The target was a TNase-like domain-containing protein from Eubacteriales, possibly a single domain of the full protein, and the binder was a 90-residue minibinder.

Target sequence: MDLYKCTIADLAYYENEKRIVVKVDIQDDNIEMSCKVDGVCFSAAGEYYFETFQLFRDRLLELGYGIKCNGSRINAIQSGMMGYCEKIYLVEFGKQALNKDIFNIWDYADIKEFPSTEEQKLFANKWYNGF

Starting binder sequence: MPPRFELARTEAESREGLETYVPYAAEKLRERAGIEVSDEEVEEALQAMAPNPYDFISGPDEEAMEELDEIMEPFMKRLERRARRALRRR

The two are predicted to dock like this:
């Protein structure tokens, strides 16, 4: 079980940031991510780390919060070989994604845009299609 | 030249990565856990664990392999669990 201190931004008032603790529990072939925001519990579970993060992050987006971390960046892509850990690539159009482009999902990112899973998938499709 | 491995951009690159990783993973199963499985059995398990067309990274040189192993530890542990379950079903 791992604990990550994360910053969330109120999407209505981006200057209003909160600190939360995200619990990640990996048991056998299941990954569960959970936190409390204003006394309310939120969780997501799945087989793959980044997909589970995206579910969890989308739940917080529905409440009006964005998570200020690398996993929230529109250019985050996880390979299947890294699918059981907290590592992702941050990719750029027209460039290879190499070992230097690997980052921790939970590390702080000073971002102002908070894409959904659908938006991240559209970006990834463009990258794979040679953009 | 820094060590590299890269996210595959095409299905062909990912396929090459898978084919390269199969014998490496088979050796790691033997070394880490004493698990003896064929390359075909390893390939099947790897594809079940990472079924998408771009899932396998390509191009690791020998120097990059240690960095990759550290990142891949959870993947390898899961492969070991799948391999043990498959052997019990024999």
């Amino acid at each position: 079980m791992d604990l990550y201190k994360c910053t969330i931004a109120d999407l209505a008032y981006y200057e209003n940031e909160k600190r939360i603790v995200v619990k990640v529990d990996i048991q056998d072939d299941n990954i569960e991510m959970s936190c409390k925001v204003d006394g309310v519990c939120f969780s997501a579970a799945g087989e793959y780390y980044f997909e589970t993060f995206q579910l969890f992050r989308d739940r917080l987006l529905e409440l009006g919060y964005g998570i200020k971390c690398n996993g929230s960046r529109i250019n985050a892509i996880q390979s299947g070989m890294m699918g059981y850990c907290e590592k992702i690539y941050l990719v750029e159009f027209g460039k290879q994604a190499l070992n230097k482009d690997i980052f921790n999902i939970w590390d702080y990112a000073d971002i102002k845009e908070f894409p959904s899973t659908e938006e991240q998938k559209l970006f990834a499709n463009k990258w794979y299609n040679g953009f | 030249m820094p060590p590299r491995f890269e996210l595959a951009r095409t299905e062909a690159e990912s396929r090459e990565g898978l084919e390269t990783y199969v014998p490496y993973a088979a050796e790691k199963l033997r070394e880490r856990a004493g698990i003896e499985v064929s390359d075909e059995e390893v390939e099947e398990a790897l594809q079940a664990m990472a079924p998408n067309p771009y899932d396998f990274i390509s191009g690791p040189d020998e120097e990059a392999m240690e960095e990759l192993d550290e990142i891949m530890e959870p993947f390898m542990k899961r492969l070991e669990r799948r391999a043990r379950r498959a052997l019990r079903r024999r």

The site spanned several surfaces of the target. The binder's N-terminal loop ran along target residues Gln96 to Asn99 and reached Tyr89 and Trp127. Its middle loop and third helix met the target loop from Ser79 to Tyr84, and the far end of that helix faced target Asp28 and Asp29. All structures and binding effects described here were computed, and none was measured. Each variant was compared with the baseline, the best design up to that point, initially the starting binder.

Changing binder Met49 to Leu and Pro51 to Lys was predicted to be deleterious. Lys51 packed on target Tyr48 and formed a salt bridge with target Glu51, but Leu49 lacked the methionine's packing and backbone hydrogen bond with target Tyr84. Binder Ala50 also left target Gly80. These losses may have outweighed the new ion pair, although neither substitution was isolated.

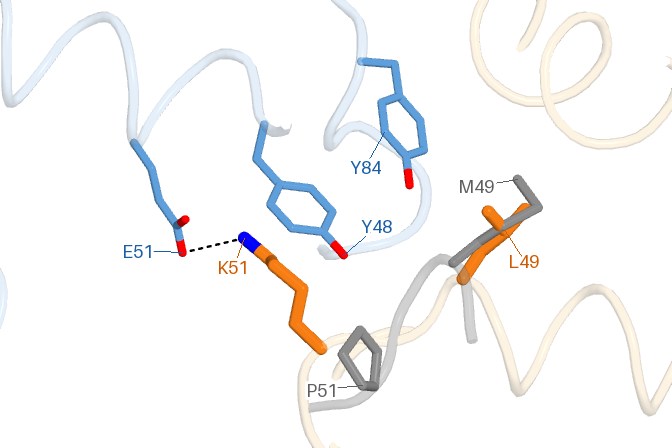
Binder Met49 to Leu and Pro51 to Lys beside target Tyr48, Glu51 and Tyr84, with old side chains gray, new ones orange and target residues blue. The close-ups each come from a single predicted structure, whose polar contacts are dashed; only those that persist from model to model count as bonds in the text.

Binder Phe56 to Trp together with Phe75 to Leu was predicted to be neutral. Both phenylalanines had touched target Met81. Trp56 made no lasting contact, and Leu75 retained only target Tyr84. New packing of binder Arg9 on target Phe131 and binder Pro51 on target Tyr48 may have compensated. The baseline was kept.

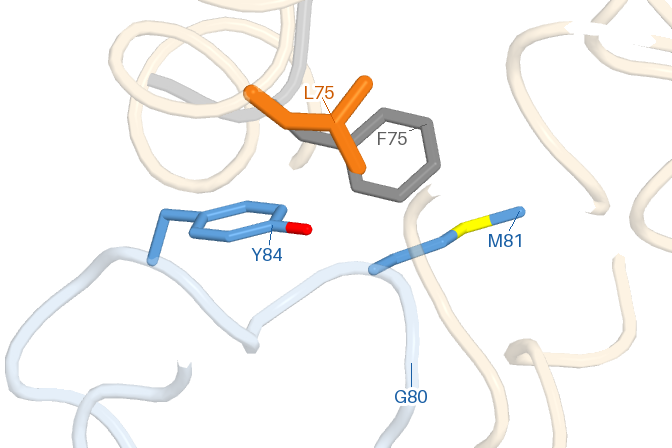
Binder Phe75 to Leu, with target Gly80, Met81 and Tyr84.

Predicted affinity held steady when binder Arg78 was changed to Lys. The lysine gave up the salt bridge to target Glu47 but still paired with target Asp29 and packed on target Tyr84. Either long, positive side chain seemed to suit this acidic patch, and the arginine stayed.

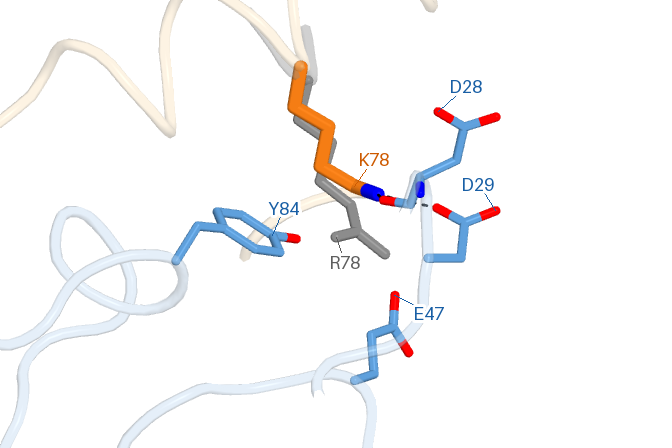
Binder Arg78 to Lys, with target Asp28, Asp29, Glu47 and Tyr84.

The predicted effect of binder Leu7 to Phe with Arg81 to Asn was negative. Phe7 kept most of the leucine's largely hydrophobic pocket but lost packing and backbone pairing with target Ala97, while binder Phe5 came away from target Asn99 and Ile102. The larger ring may have displaced the loop. The short, uncharged Asn81 also lost the arginine's bonds to target Asp28 and Asp29, so either substitution could have been responsible.

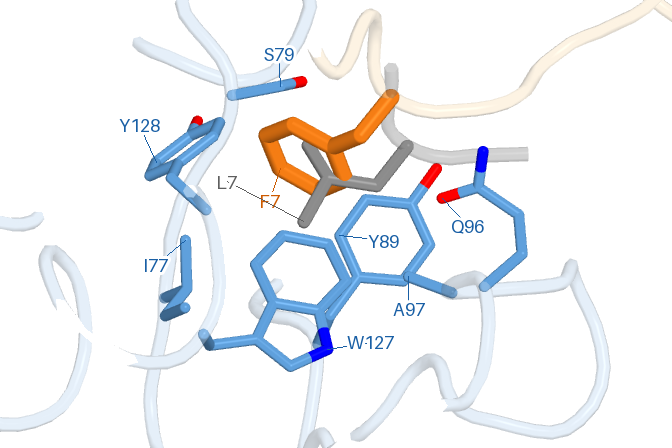
Binder Leu7 to Phe among target Ile77, Ser79, Tyr89, Ala97, Trp127 and Tyr128.

Binder Pro74 to Tyr was predicted to be strongly deleterious. The proline had rested against target Tyr84, whereas the variant could not be placed on the target with confidence. A large aromatic ring may not have fitted there, or may have altered the third helix.

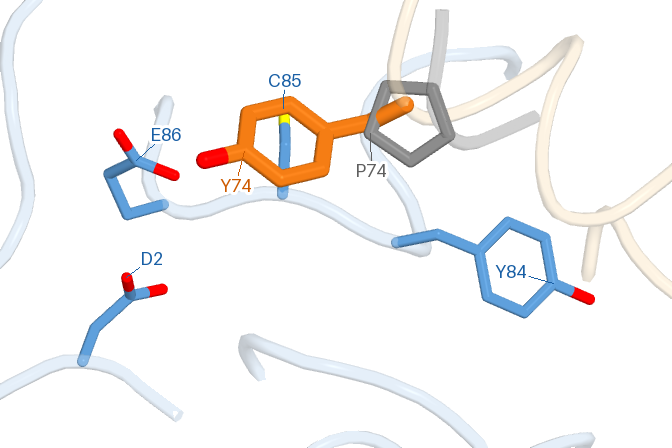
Binder Pro74 to Tyr, near target Tyr84, Cys85 and Glu86.

With binder Glu6 to Asp and Ile71 to Glu, predicted affinity fell. The shorter Asp6 touched target Gln96 without hydrogen bonding to it. Glu71 stayed on target Met82 but lost the isoleucine's packing on target Lys87, and no salt bridge replaced it. Binder Phe5 and Glu67 also lost their hydrogen bonds to target Asn99. Reduced reach and a charge in a nonpolar contact were both plausible causes.

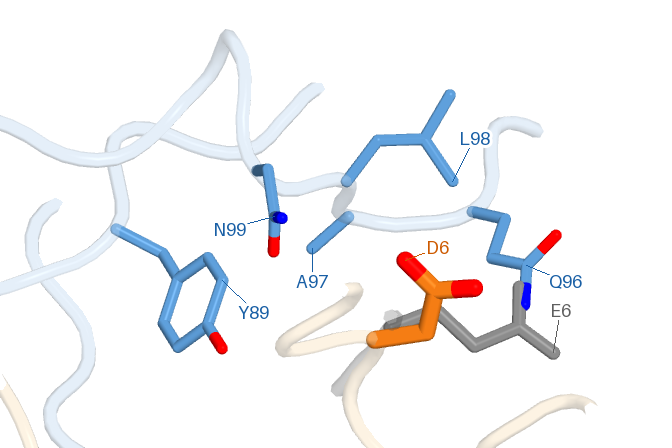
Binder Glu6 to Asp, with target Gln96, Ala97, Leu98 and Asn99.

Substituting binder Arg85 to Lys had no appreciable predicted effect. The salt bridge with target Asp29 disappeared and nothing took its place. It was probably dispensable because binder Arg78 and Arg81 engaged the same aspartate. The baseline was unchanged.

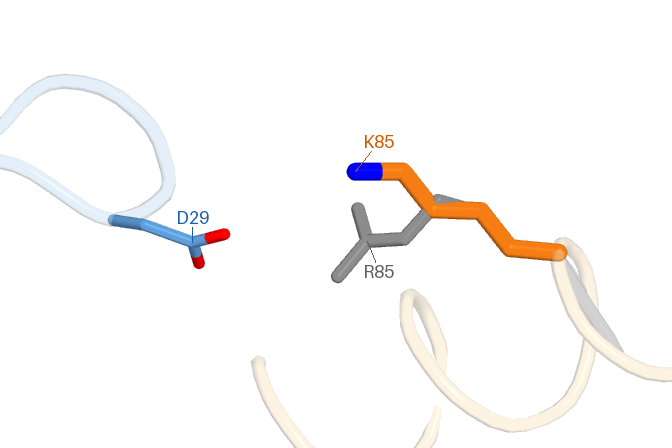
Binder Arg85 to Lys, with target Asp29.

The pair of binder Tyr54 to Ile and Phe56 to Met was predicted to be neutral. Tyr54 had packed on target Tyr128, whereas Ile54 lay on target Gly80 and Met81, and Met56 lost the phenylalanine's contact with Met81. Binder Pro53 took over backbone bonding to target Gly80 from binder Asp55. The middle loop apparently found an equivalent arrangement, which was not adopted.

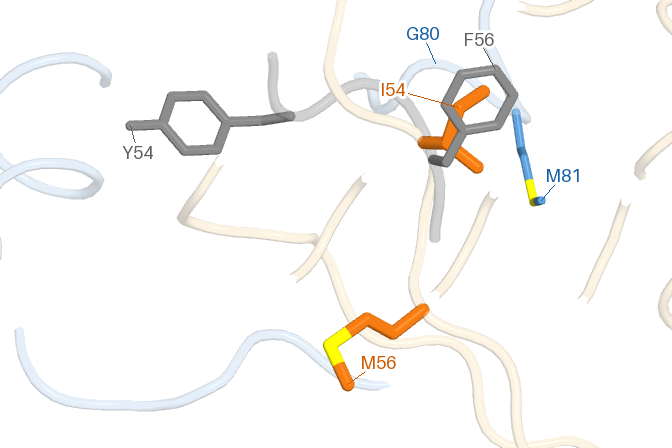
Binder Tyr54 to Ile and Phe56 to Met beside target Gly80 and Met81, with the old binder superimposed on the new pose.

Predicted affinity fell for binder Phe5 to Trp combined with Tyr21 to Asn. The local contacts did not explain this: Trp5 kept target Asn99 and Ile102, added packing on target Met82 and hydrogen bonded to target Tyr89, while Asn21 still touched target Met81. The cost may have arisen elsewhere, since binder Asp55 lost its backbone pairing with target Gly80 and Met81.

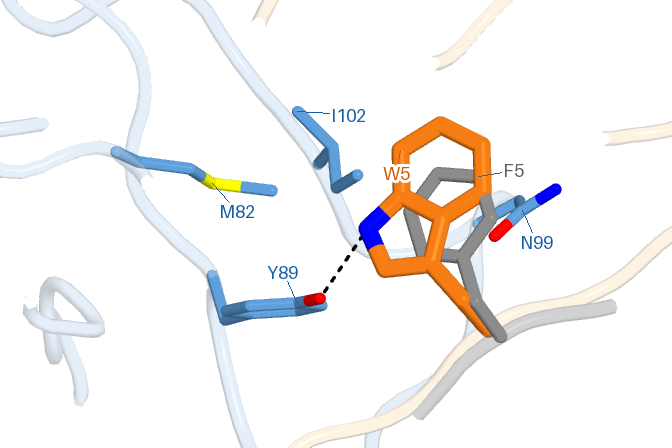
Binder Phe5 to Trp, with target Met82, Tyr89, Asn99 and Ile102.

Binder Leu7 to Glu with Ile57 to Met had a strongly negative predicted effect, and no reliable binding arrangement emerged. Leu7 had sat among target Ile77, Tyr89, Ala97 and Trp127, and Ile57 against target Met81. Burying a carboxylate in that pocket seemed likelier to be the problem than exchanging one nonpolar side chain for another, though the two were not separated.

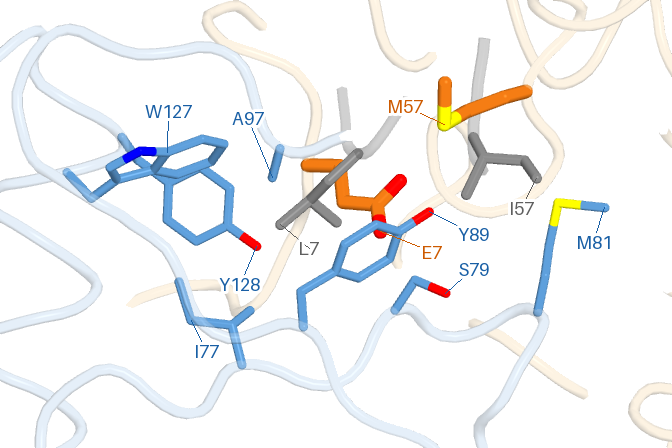
Binder Leu7 to Glu and Ile57 to Met superimposed on the earlier design's pose, with target Ile77, Met81, Tyr89, Ala97 and Trp127.

A variant carrying binder Leu7 to Val and Pro74 to Ala was predicted to be deleterious. Ala74 preserved the contact with target Tyr84, but the shorter Val7 no longer reached target Ile77, Ser79 or Ala97, and binder Phe5 lost target Asn99. Binder Glu70 also approached the like-charged target Glu86. An underfilled pocket was one likely contributor.

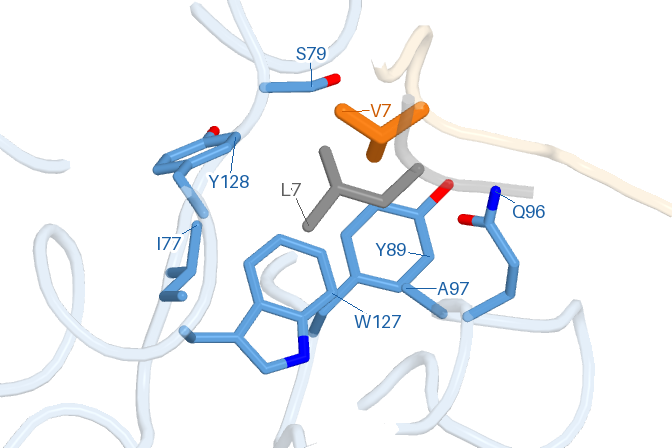
Binder Leu7 to Val, with target Ile77, Ser79, Tyr89, Ala97 and Trp127.

When binder Leu7 to Val was paired with Glu6 to Met, the predicted effect was negative. This time Val7 kept its packing and backbone pairing with target Ala97, yet it still fell short of target Ile77 and Ser79. Met6, lacking a carboxylate, packed on target Gln96 without the hydrogen bond and left target Leu98.

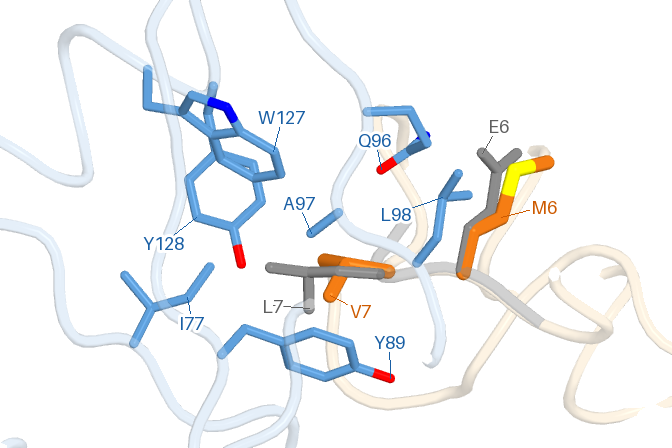
Binder Leu7 to Val and Glu6 to Met, with target Ile77, Tyr89, Gln96, Ala97, Leu98 and Trp127.

Combining binder Leu7 to Val with Tyr54 to Ile lowered predicted affinity. Val7 held only target Ala97 and Trp127, and Ile54 left target Tyr128 without finding another partner. Valine was never tested alone, but every variant containing it lost target Ile77 and Ser79, suggesting that the pocket needed the reach of leucine.

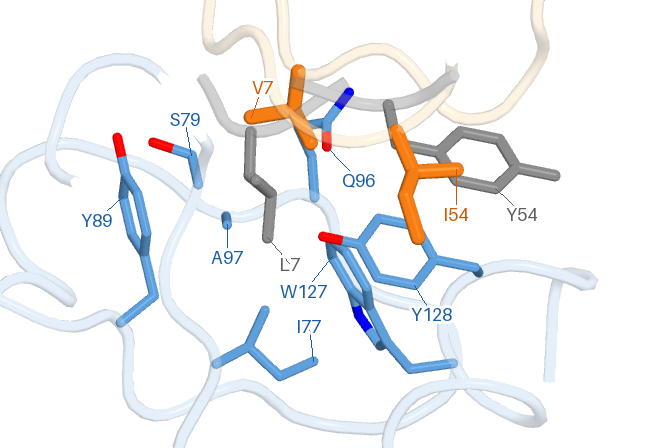
Binder Leu7 to Val and Tyr54 to Ile, with target Ile77, Ser79, Ala97, Trp127 and Tyr128.

Binder Met49 to Ile, on its own, was predicted to be deleterious. Ile49 kept the backbone hydrogen bond to target Tyr84 but lost side-chain packing on it and the bond to target Tyr48. Binder Ala50 again left target Gly80. Branching next to the backbone may have fitted this end of the second helix poorly.

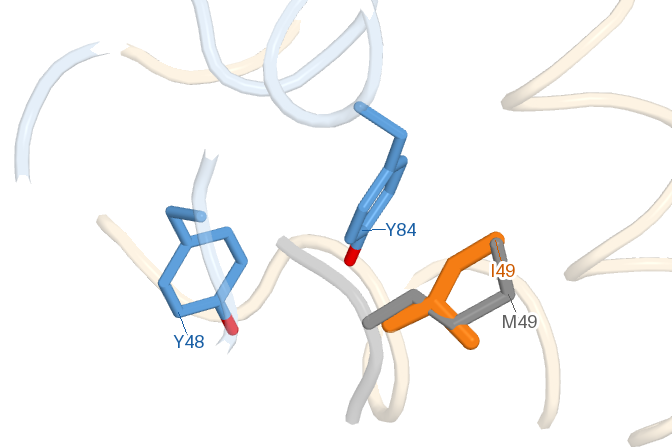
Binder Met49 to Ile, with target Tyr48 and Tyr84.

For binder Glu67 to Lys, the predicted effect was negative. The glutamate had hydrogen bonded to target Asn99, which the lysine only grazed. Lysine cannot accept a hydrogen bond from the asparagine amide, and this or the reversed charge could have accounted for the result.

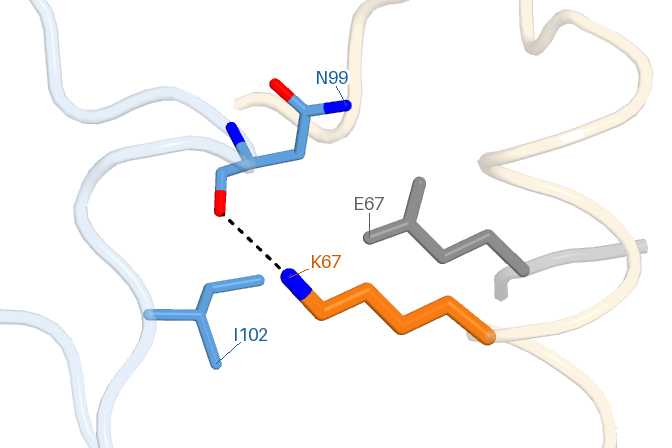
Binder Glu67 to Lys, with target Asn99 and Ile102.

Binder Met72 to Leu was predicted to be beneficial. The methionine had packed on target Met81 alone, whereas Leu72 also touched target Met82, as did binder Ile57. The more compact, less flexible side chain probably settled the nonpolar cluster around the two target methionines. This variant became the baseline.

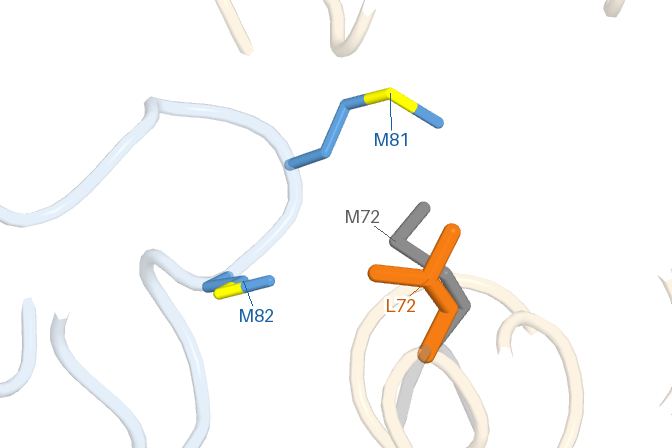
Binder Met72 to Leu, with target Met81 and Met82.

On that background, predicted affinity rose with binder Met49 to Leu and Phe75 to Leu. Leu49 kept the backbone hydrogen bonds to target Tyr48 and Tyr84 and restored packing on Tyr84, which Met49 had lacked in the new baseline. Leu75 held both target Met81 and Tyr84, as the phenylalanine had. Each substitution had appeared earlier in a pair that brought no gain, so their value seemed to depend on the surrounding residues, and neither could be credited alone. Both were carried forward.

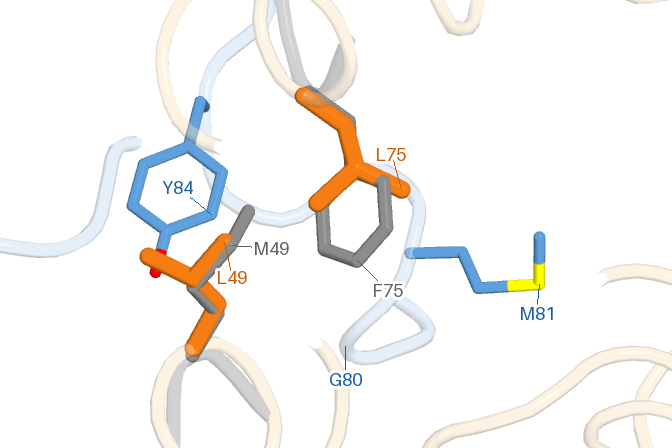
Binder Phe75 to Leu and Met49 to Leu, with target Gly80, Met81 and Tyr84.

Binder Gln47 to Lys with Phe56 to Trp was predicted to be deleterious. Binder position 47 made no persistent target contact before or after, and Trp56 again lost the phenylalanine's packing on target Met81. That loss had been tolerated in earlier variants, so the contacts did not fully explain the outcome.

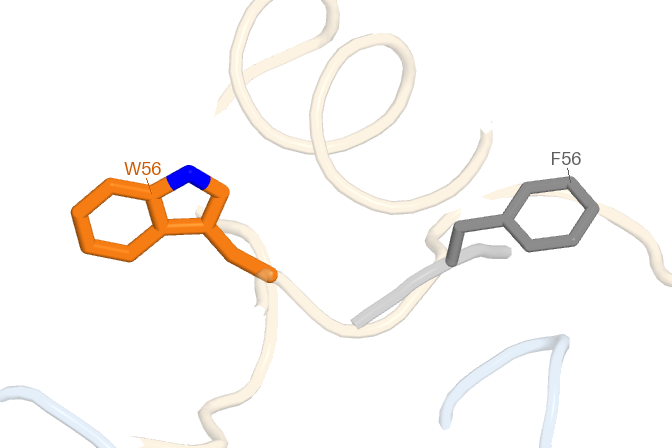
Binder Phe56 to Trp, with the old binder superimposed on the new pose and no target residue near enough to be drawn.

The best design overall carried binder Met49 to Leu, Met72 to Leu and Phe75 to Leu. Its predicted binding was far better than that of the starting binder, and its interface was modelled with confidence.

Final binder sequence: MPPRFELARTEAESREGLETYVPYAAEKLRERAGIEVSDEEVEEALQALAPNPYDFISGPDEEAMEELDEILEPLMKRLERRARRALRRR

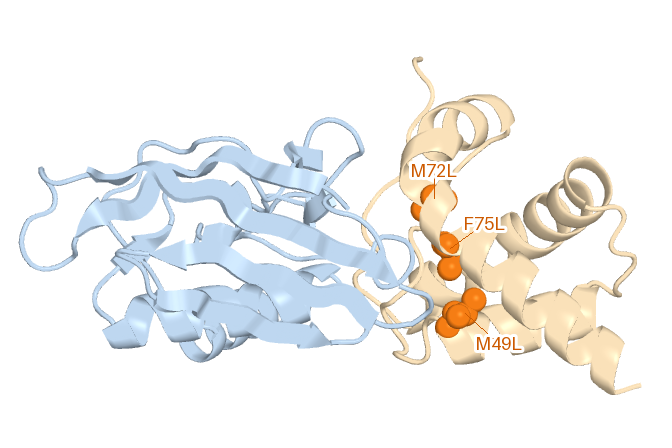
The final complex, with the target pale blue, the binder pale orange and the substituted side chains as orange spheres.

Overall, the predictions favored two hydrophobic anchors. One was binder Leu7 in the pocket of target Ile77, Ser79, Tyr89, Ala97 and Trp127, supported by backbone pairing with target Ala97 and Asn99 and flanked by binder Phe5 and Glu6. The other surrounded target Met81, Met82 and Tyr84, where the preferred combination was leucine at binder positions 49, 72 and 75, with binder Ile71 and a small residue, proline, at binder position 74. Long, positive side chains at binder positions 78 and 81 complemented target Asp28 and Asp29, while the salt bridge from binder position 85 was expendable and binder positions 54 and 56 tolerated some change.

The predictions argued most directly against tyrosine at binder position 74, isoleucine at 49 and lysine at 67. On evidence from paired substitutions, they also disfavored a smaller, larger or charged residue at binder position 7, and replacements at binder position 6 that gave up the hydrogen bond to target Gln96.